# Fitting a helical minibinder to a META domain

The target, a META domain-containing protein from Aquimarina, offers a chemically mixed site. Its loops and strands set methionines and tyrosines among lysines, small polar side chains and backbone groups. A binder has to cover the greasy parts without leaving the polar ones unpaired.

Target sequence: MKYSFSITFLALLLLINCNSTSSAKQDKTLTPNQSEPDGTYLVTKLYGEDVSEHKLTIVFDSEKKTISGFSGCNTYSCGYTIEKENISFGLPMYSKMYCAKTDQLEKDFFKALSETQLKNTNKSLLKLSNNTTEAIVAKKEQ

Starting minibinder: GSYESGYDAQRELWRHLQERGLEEEIEDGKRLFAEALRNADPNMSEEEFEEFLRRFRRKMEERLRRKGKPVPQ

Predicted starting complex, target first:
Amino acid sequence: MKYSFSITFLALLLLINCNSTSSAKQDKTLTPNQSEPDGTYLVTKLYGEDVSEHKLTIVFDSEKKTISGFSGCNTYSCGYTIEKENISFGLPMYSKMYCAKTDQLEKDFFKALSETQLKNTNKSLLKLSNNTTEAIVAKKEQ
Amino acid sequence: GSYESGYDAQRELWRHLQERGLEEEIEDGKRLFAEALRNADPNMSEEEFEEFLRRFRRKMEERLRRKGKPVPQ
């Protein structure tokens, strides 16, 4: 009587947890920073690749609720909405110049912005992500 | 040529300048575009941004013409 009840309870809990993917718990313990970013950030990682040599920038203007900067070939700007760790970027407006060497980089950068749902920032770092991918890591310019 | 899409019109402007090695005009155009973006509605719709691009191209063509530089066709 006493052992049958305990076995079924334990087995059921383990199966549910396996289906939920335990790795998500580790990533979610790094709760995004709540402070609103402001000023200039230099992009260091894009989809896990070091892109520091390309000098991509994200300049936040927290009064206008815009970002702007260099996207690999063009200057760009877009609006954003923000509440705590949740951030969403609007349509990127950019100068439409073509640069063969950085065309794919620029497309990936704009894709990463469009997919962003979360920010985590402190005085030195900005991370832009969704539930599955941290596509952008940037450092604050001194 | 005549372009209905503001995106195509703007891309053709830059291509025209790049092919002719008009480096001063490219740098001037980059600066003017950045200034125009700063003064624009950051929440423009896609249609509004296409019109913004068509207006910018017209301004750049007028500027090229005043300087005696070739304009896109």
């Amino acid at each position: 009587m006493k052992y049958s009840f305990s076995i079924t309870f334990l087995a059921l809990l383990l199966l549910i947890n396996c289906n939920s993917t335990s790795s998500a718990k580790q990533d979610k313990t790094l709760t995004p920073n709540q402070s609103e970013p402001d000023g200039t950030y230099l992009v260091t990682k894009l989809y896990g690749e070091d892109v520091s040599e390309h000098k991509l920038t994200i300049v936040f203007d927290s009064e206008k609720k815009t970002i702007s900067g260099f996207s690999g070939c063009n200057t760009y700007s877009c609006g954003y909405t923000i509440e705590k760790e949740n951030i969403s970027f609007g349509l990127p407006m950019y100068s439409k110049m073509y640069c063969a060497k950085t065309d794919q980089l620029e497309k990936d950068f704009f894709k990463a912005l469009s997919e962003t749902q979360l920010k985590n920032t402190n005085k030195s770092l900005l991370k832009l992500s969704n539930n599955t991918t941290e596509a952008i890591v940037a450092k604050k310019e001194q | 040529g005549s372009y209905e899409s503001g995106y195509d019109a703007q891309r053709e402007l830059w291509r025209h300048l790049q092919e002719r090695g008009l480096e001063e005009e490219i740098e001037d155009g980059k600066r003017l575009f950045a200034e125009a973006l700063r003064n624009a509605d950051p929440n423009m719709s896609e249609e509004e941004f296409e019109e913004f691009l068509r207006r910018f191209r017209r301004k750049m063509e007028e500027r090229l013409r005043r300087k005696g530089k070739p304009v896109p066709q």

All structures and outcomes here come from computed models of the complex, and nothing is measured. Each mutant is built on and compared with the baseline, the best design so far.

## Around the target's Met93–Met97 loop

After Q10W, the binder is predicted to bind far more loosely. Its Gln10, on helix 1, rests against target Lys96, whereas the tryptophan mutant has no reliable modelled placement. The large ring may not fit here.

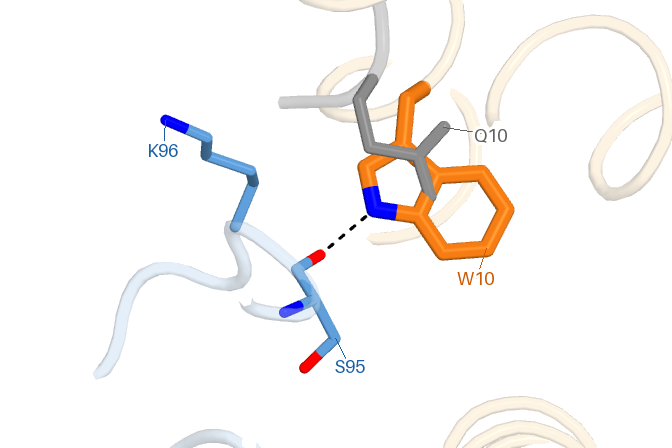
Q10W beside target Ser95 and Lys96, with the old side chain gray, the new one orange and target residues blue. In every panel, a dashed line is a polar contact in that particular model; some don't hold up in repeat predictions, and the text doesn't count them.

With E46L and F49W together in helix 3, predicted affinity falls. Binder Phe49 lies against target Met93 and Tyr94, but tryptophan keeps only Met93. Position 46 loses its faint touch on target Leu91, and binder Leu53 leaves Lys96. A new hydrogen bond from binder Gln18 to the target's Tyr98 backbone apparently does not compensate. Neither edit can be blamed alone.

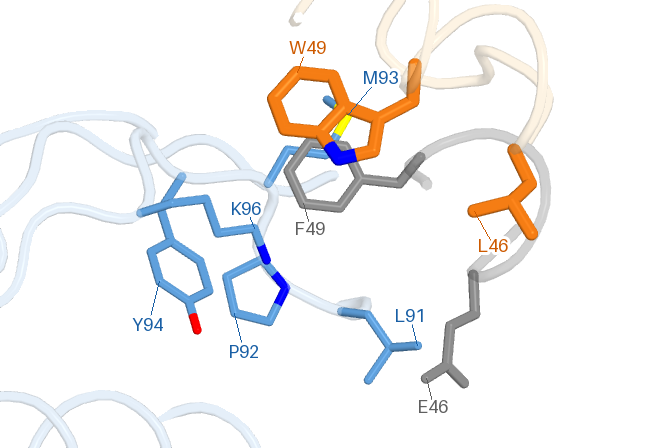
F49W and E46L near target Leu91, Met93, Tyr94 and Lys96.

Quick pass on Y7E: it seems to help predicted binding. Tyr7, on binder helix 1, simply leans on target Lys96. Glutamate keeps that contact and adds a salt bridge, which plausibly outweighs binder Arg11 now sitting near the same positive charge. Y7E joins the baseline.

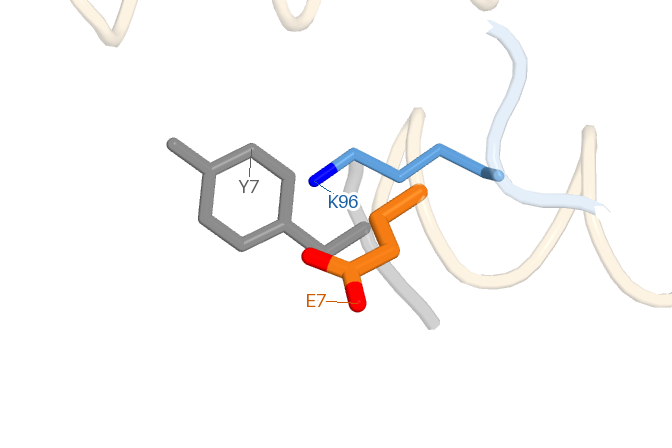
Y7E beside target Lys96.

Adding K30R is expected to make binding tighter. On binder helix 2, both lysine and arginine lie against target Met97, but arginine also donates a hydrogen bond to the Cys73 backbone. Binder Gln18 and Ile26 close in on Met97, while Gln10 leaves Lys96 and Leu37 leaves Thr75. The added bond and fuller cover of the methionine may explain the gain. K30R is carried forward.

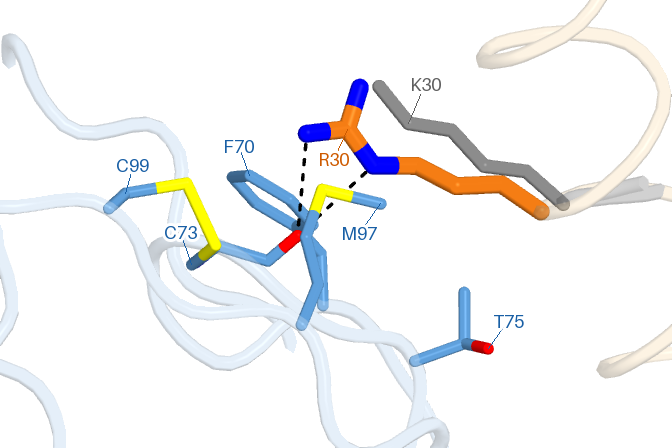
K30R among target Phe70, Cys73, Thr75, Met97 and Cys99.

## Helices 1 and 2 across strand and loop

After E7R and L37V, the binder is predicted to bind more loosely. Arg7 still touches target Lys96 but cannot form the salt bridge. On helix 2, binder Leu37 spans target Tyr76, Ser77 and Met93, while the shorter valine reaches only Ser77. Either loss could account for the decline.

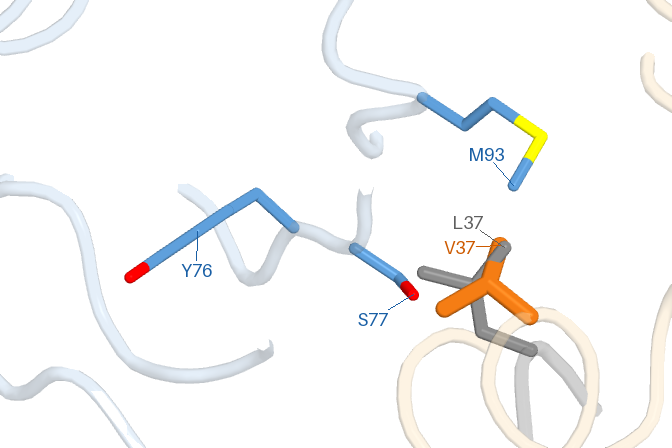
L37V with target Tyr76, Ser77 and Met93.

When Q18K and L37K go in together, predicted affinity drops steeply. Binder Lys18 preserves the glutamine's contact with target Met97 and its hydrogen bond to the Tyr98 backbone. Lys37 hydrogen-bonds to target Ser77 and keeps Met93, but gives up Tyr76. A charge in this largely nonpolar spot is the likelier culprit, though the pair does not isolate it.

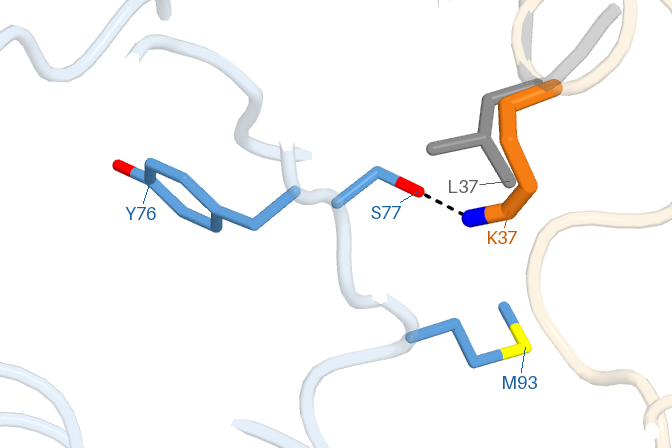
L37K with target Tyr76, Ser77 and Met93.

## The binder's connecting loop and its neighbouring helices

Quick pass on R11F with D41P: the pair looks neutral for predicted binding. Phe11 trades the arginine's like-charge contact with target Lys96 for packing against Tyr98. In the binder's loop, Asp41 only grazes target Met93, and proline makes no lasting contact. Binder Leu37 also loses Met93 and Pro42 loses Thr66, so gains and losses may cancel. The baseline stays.

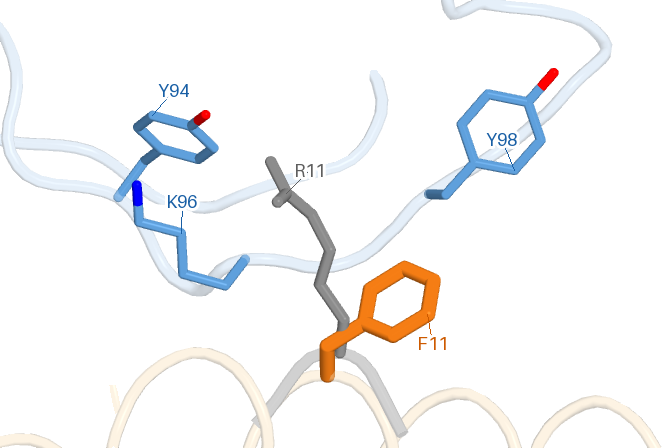
R11F near target Tyr94, Lys96 and Tyr98.

Adding M44I should leave computed binding no different. Both side chains reach from the binder's loop to target Met93, suggesting that either nonpolar shape serves. Met44 stays.

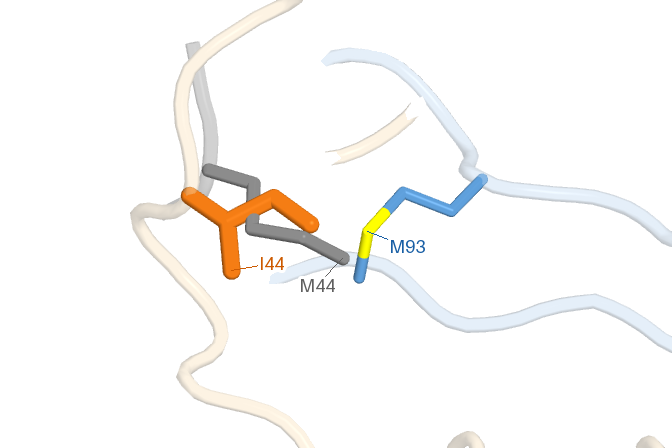
M44I beside target Met93.

After F49L, the binder is expected to bind more loosely. Leucine still meets target Met93, and binder Gln10 regains Lys96, so the contacts do not explain the decline. The phenyl ring may fill this space better or help brace the binder's helices.

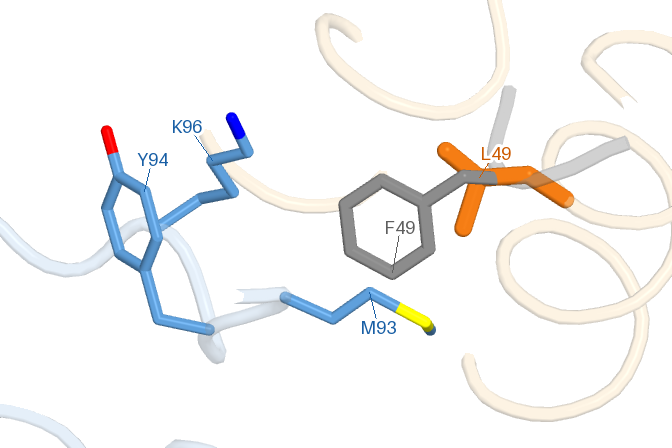
F49L near target Met93, Tyr94 and Lys96.

With Q18R and D41N, predicted affinity falls sharply. In the baseline, binder Gln18 engages target Met97 and the Tyr98 backbone, while Asp41 is peripheral. The mutant yields no trustworthy arrangement of the complex, so the cause remains unresolved.

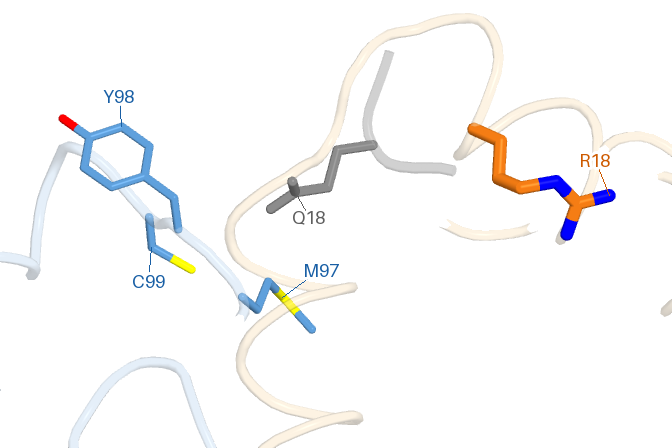
Q18R, overlaid on the baseline pose, near target Met97, Tyr98 and Cys99.

## Helix 1 along the target's Ser95 and Lys96

Quick pass on R11Q: predicted binding seems unchanged. Glutamine keeps the contact with target Lys96 and removes the like-charge pairing. Since neither this mutant nor the one carrying Phe11 gains anything, the repulsion probably costs little. Binder Arg11 is retained.

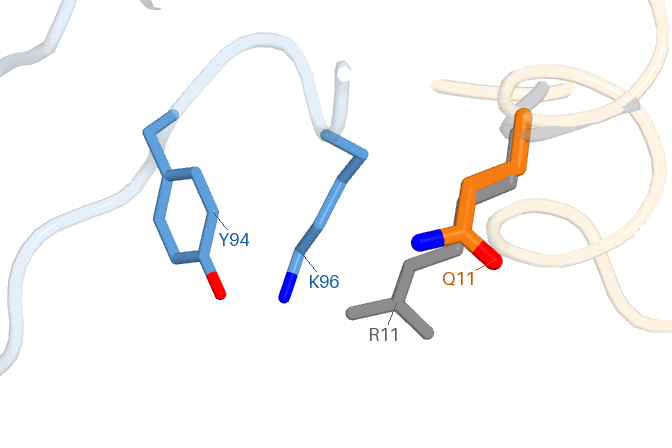
R11Q near target Tyr94 and Lys96.

Adding W14L is predicted to make binding much weaker. Binder Trp14 covers target Ser95 and Met97 and hydrogen-bonds to the Ser95 backbone. Leucine has no side-chain donor and keeps only Met97. Binder Gln10 picks up a bond to that backbone, but Glu7 loses its salt bridge to Lys96. The indole thus appears both to grip the loop and to position the helix.

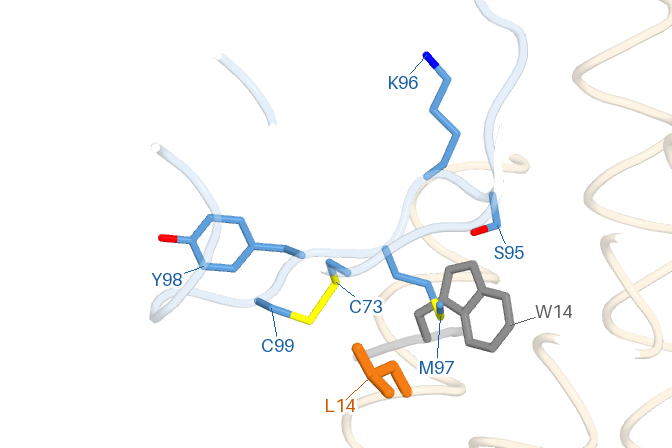
W14L beside target Ser95, Lys96, Met97 and Tyr98.

After E7Q and W14K, the binder is predicted to bind far more loosely. The edits remove both the charge that pairs with target Lys96 and the ring that covers Ser95 and Met97, and the model finds no dependable placement. This agrees with W14L, although the two effects cannot be separated.

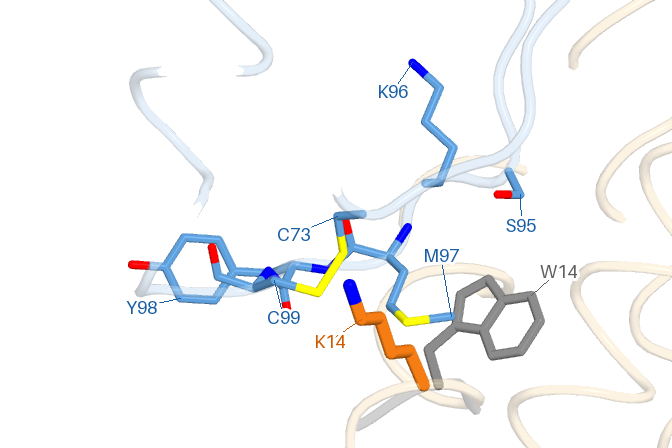
W14K, overlaid on the baseline pose, beside target Ser95, Lys96 and Met97.

## The target-facing sides of helices 2 and 3

When A34V and L37E go in together, predicted affinity falls a long way. Binder Val34 touches target Thr75 just as alanine does. Glu37, however, only skims the Tyr76, Ser77 and Met93 surface that leucine covers. Along with the valine and lysine mutants, this suggests that position 37 needs nonpolar reach, though none of them changes it alone.

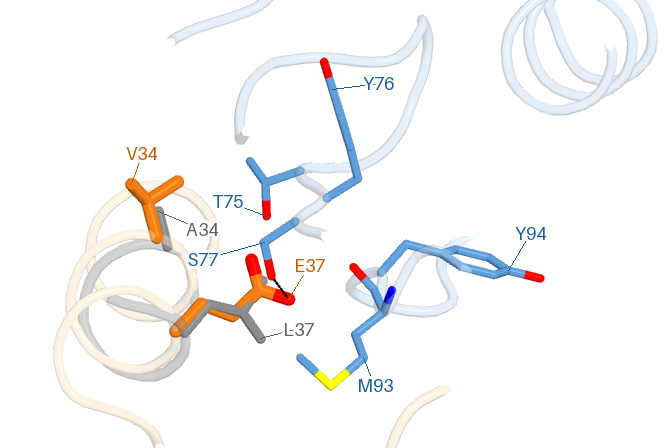
L37E and A34V near target Thr75, Tyr76, Ser77, Met93 and Tyr94.

Quick pass on R30H with L53M: the pair seems to help predicted binding. Binder His30 gives up the arginine's bond to the target's Cys73 backbone, but keeps Met97, adds Asn74 and hydrogen-bonds to Ser95. On helix 3, Met53 settles against target Lys96, which the baseline's leucine hardly reaches. Binder Gln10 also gains Lys96 and a bond to the Ser95 backbone. A closer fit around this loop is a plausible reason, with the credit undivided. Both edits enter the baseline.

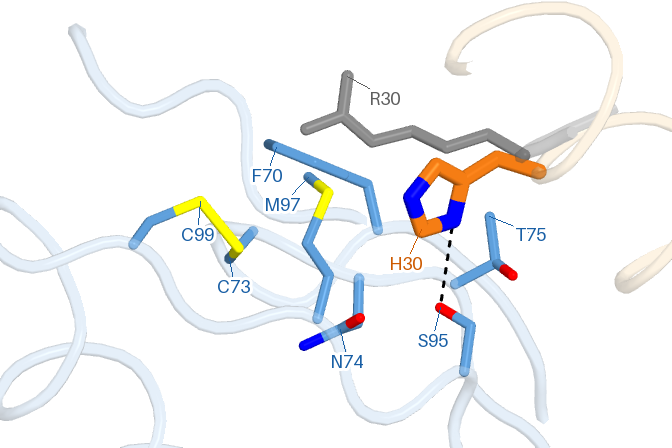
R30H among target Cys73, Asn74, Thr75, Ser95 and Met97.

Adding F49I is expected to make binding much weaker. Binder Phe49 sits against target Met93, while the isoleucine mutant cannot be placed with confidence. Leucine also falls short here, as does tryptophan alongside E46L, so size and shape seem to matter beyond hydrophobicity.

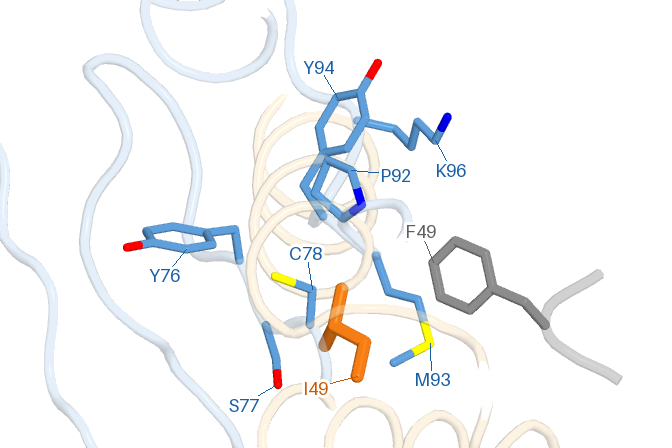
F49I, overlaid on the baseline pose, near target Tyr76, Met93, Tyr94 and Lys96.

After R38K, the binder is predicted to bind about as before. This helix 2 position has a backbone hydrogen bond to target Lys64 with either residue, which may be why the swap matters little. Arg38 stays.

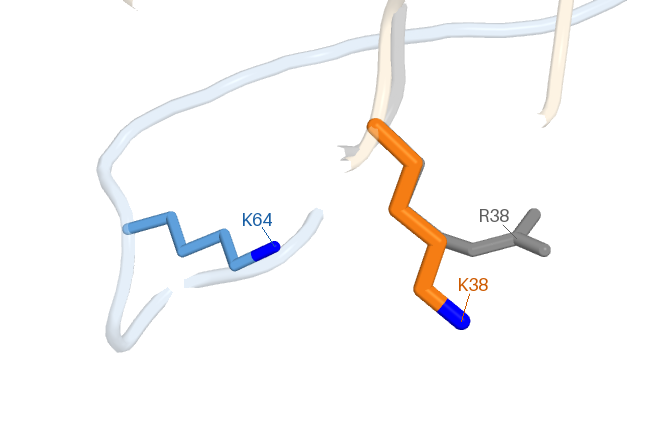
R38K beside target Lys64.

## What the target wants

The best design carries Y7E, K30H (by way of arginine) and L53M. It is predicted to bind far better than the start, with a confidently modelled interface.

Final sequence: GSYESGEDAQRELWRHLQERGLEEEIEDGHRLFAEALRNADPNMSEEEFEEFMRRFRRKMEERLRRKGKPVPQ

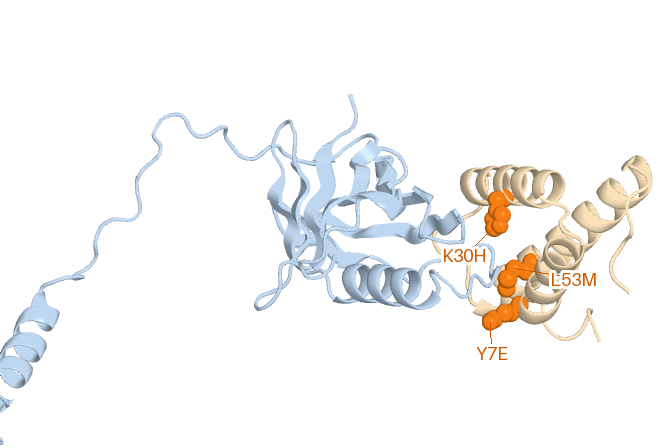
The final complex, with the target pale blue, the binder pale orange and side chains that differ from the start shown as orange spheres.

The predictions favor a binder that surrounds the target's Met93–Met97 loop. Target Lys96 suits an acidic partner at binder position 7, with Met53 alongside. Ser95 and Met97 suit side chains that combine surface cover with hydrogen bonding, as binder Trp14 and His30 do, supported by Gln10 and Gln18. Around target Met93, the models prefer phenylalanine at binder position 49, leucine at 37 and a nonpolar residue at 44. Binder Phe33 and Ile26 add further cover but are untested.

Binder positions 11, 38 and 44 tolerate the substitutions tried. The predictions argue against a bulky ring at 10, replacing Trp14 or Phe49 and, on the evidence of paired edits only, a positive charge at 7 or a shorter or charged side chain at 37.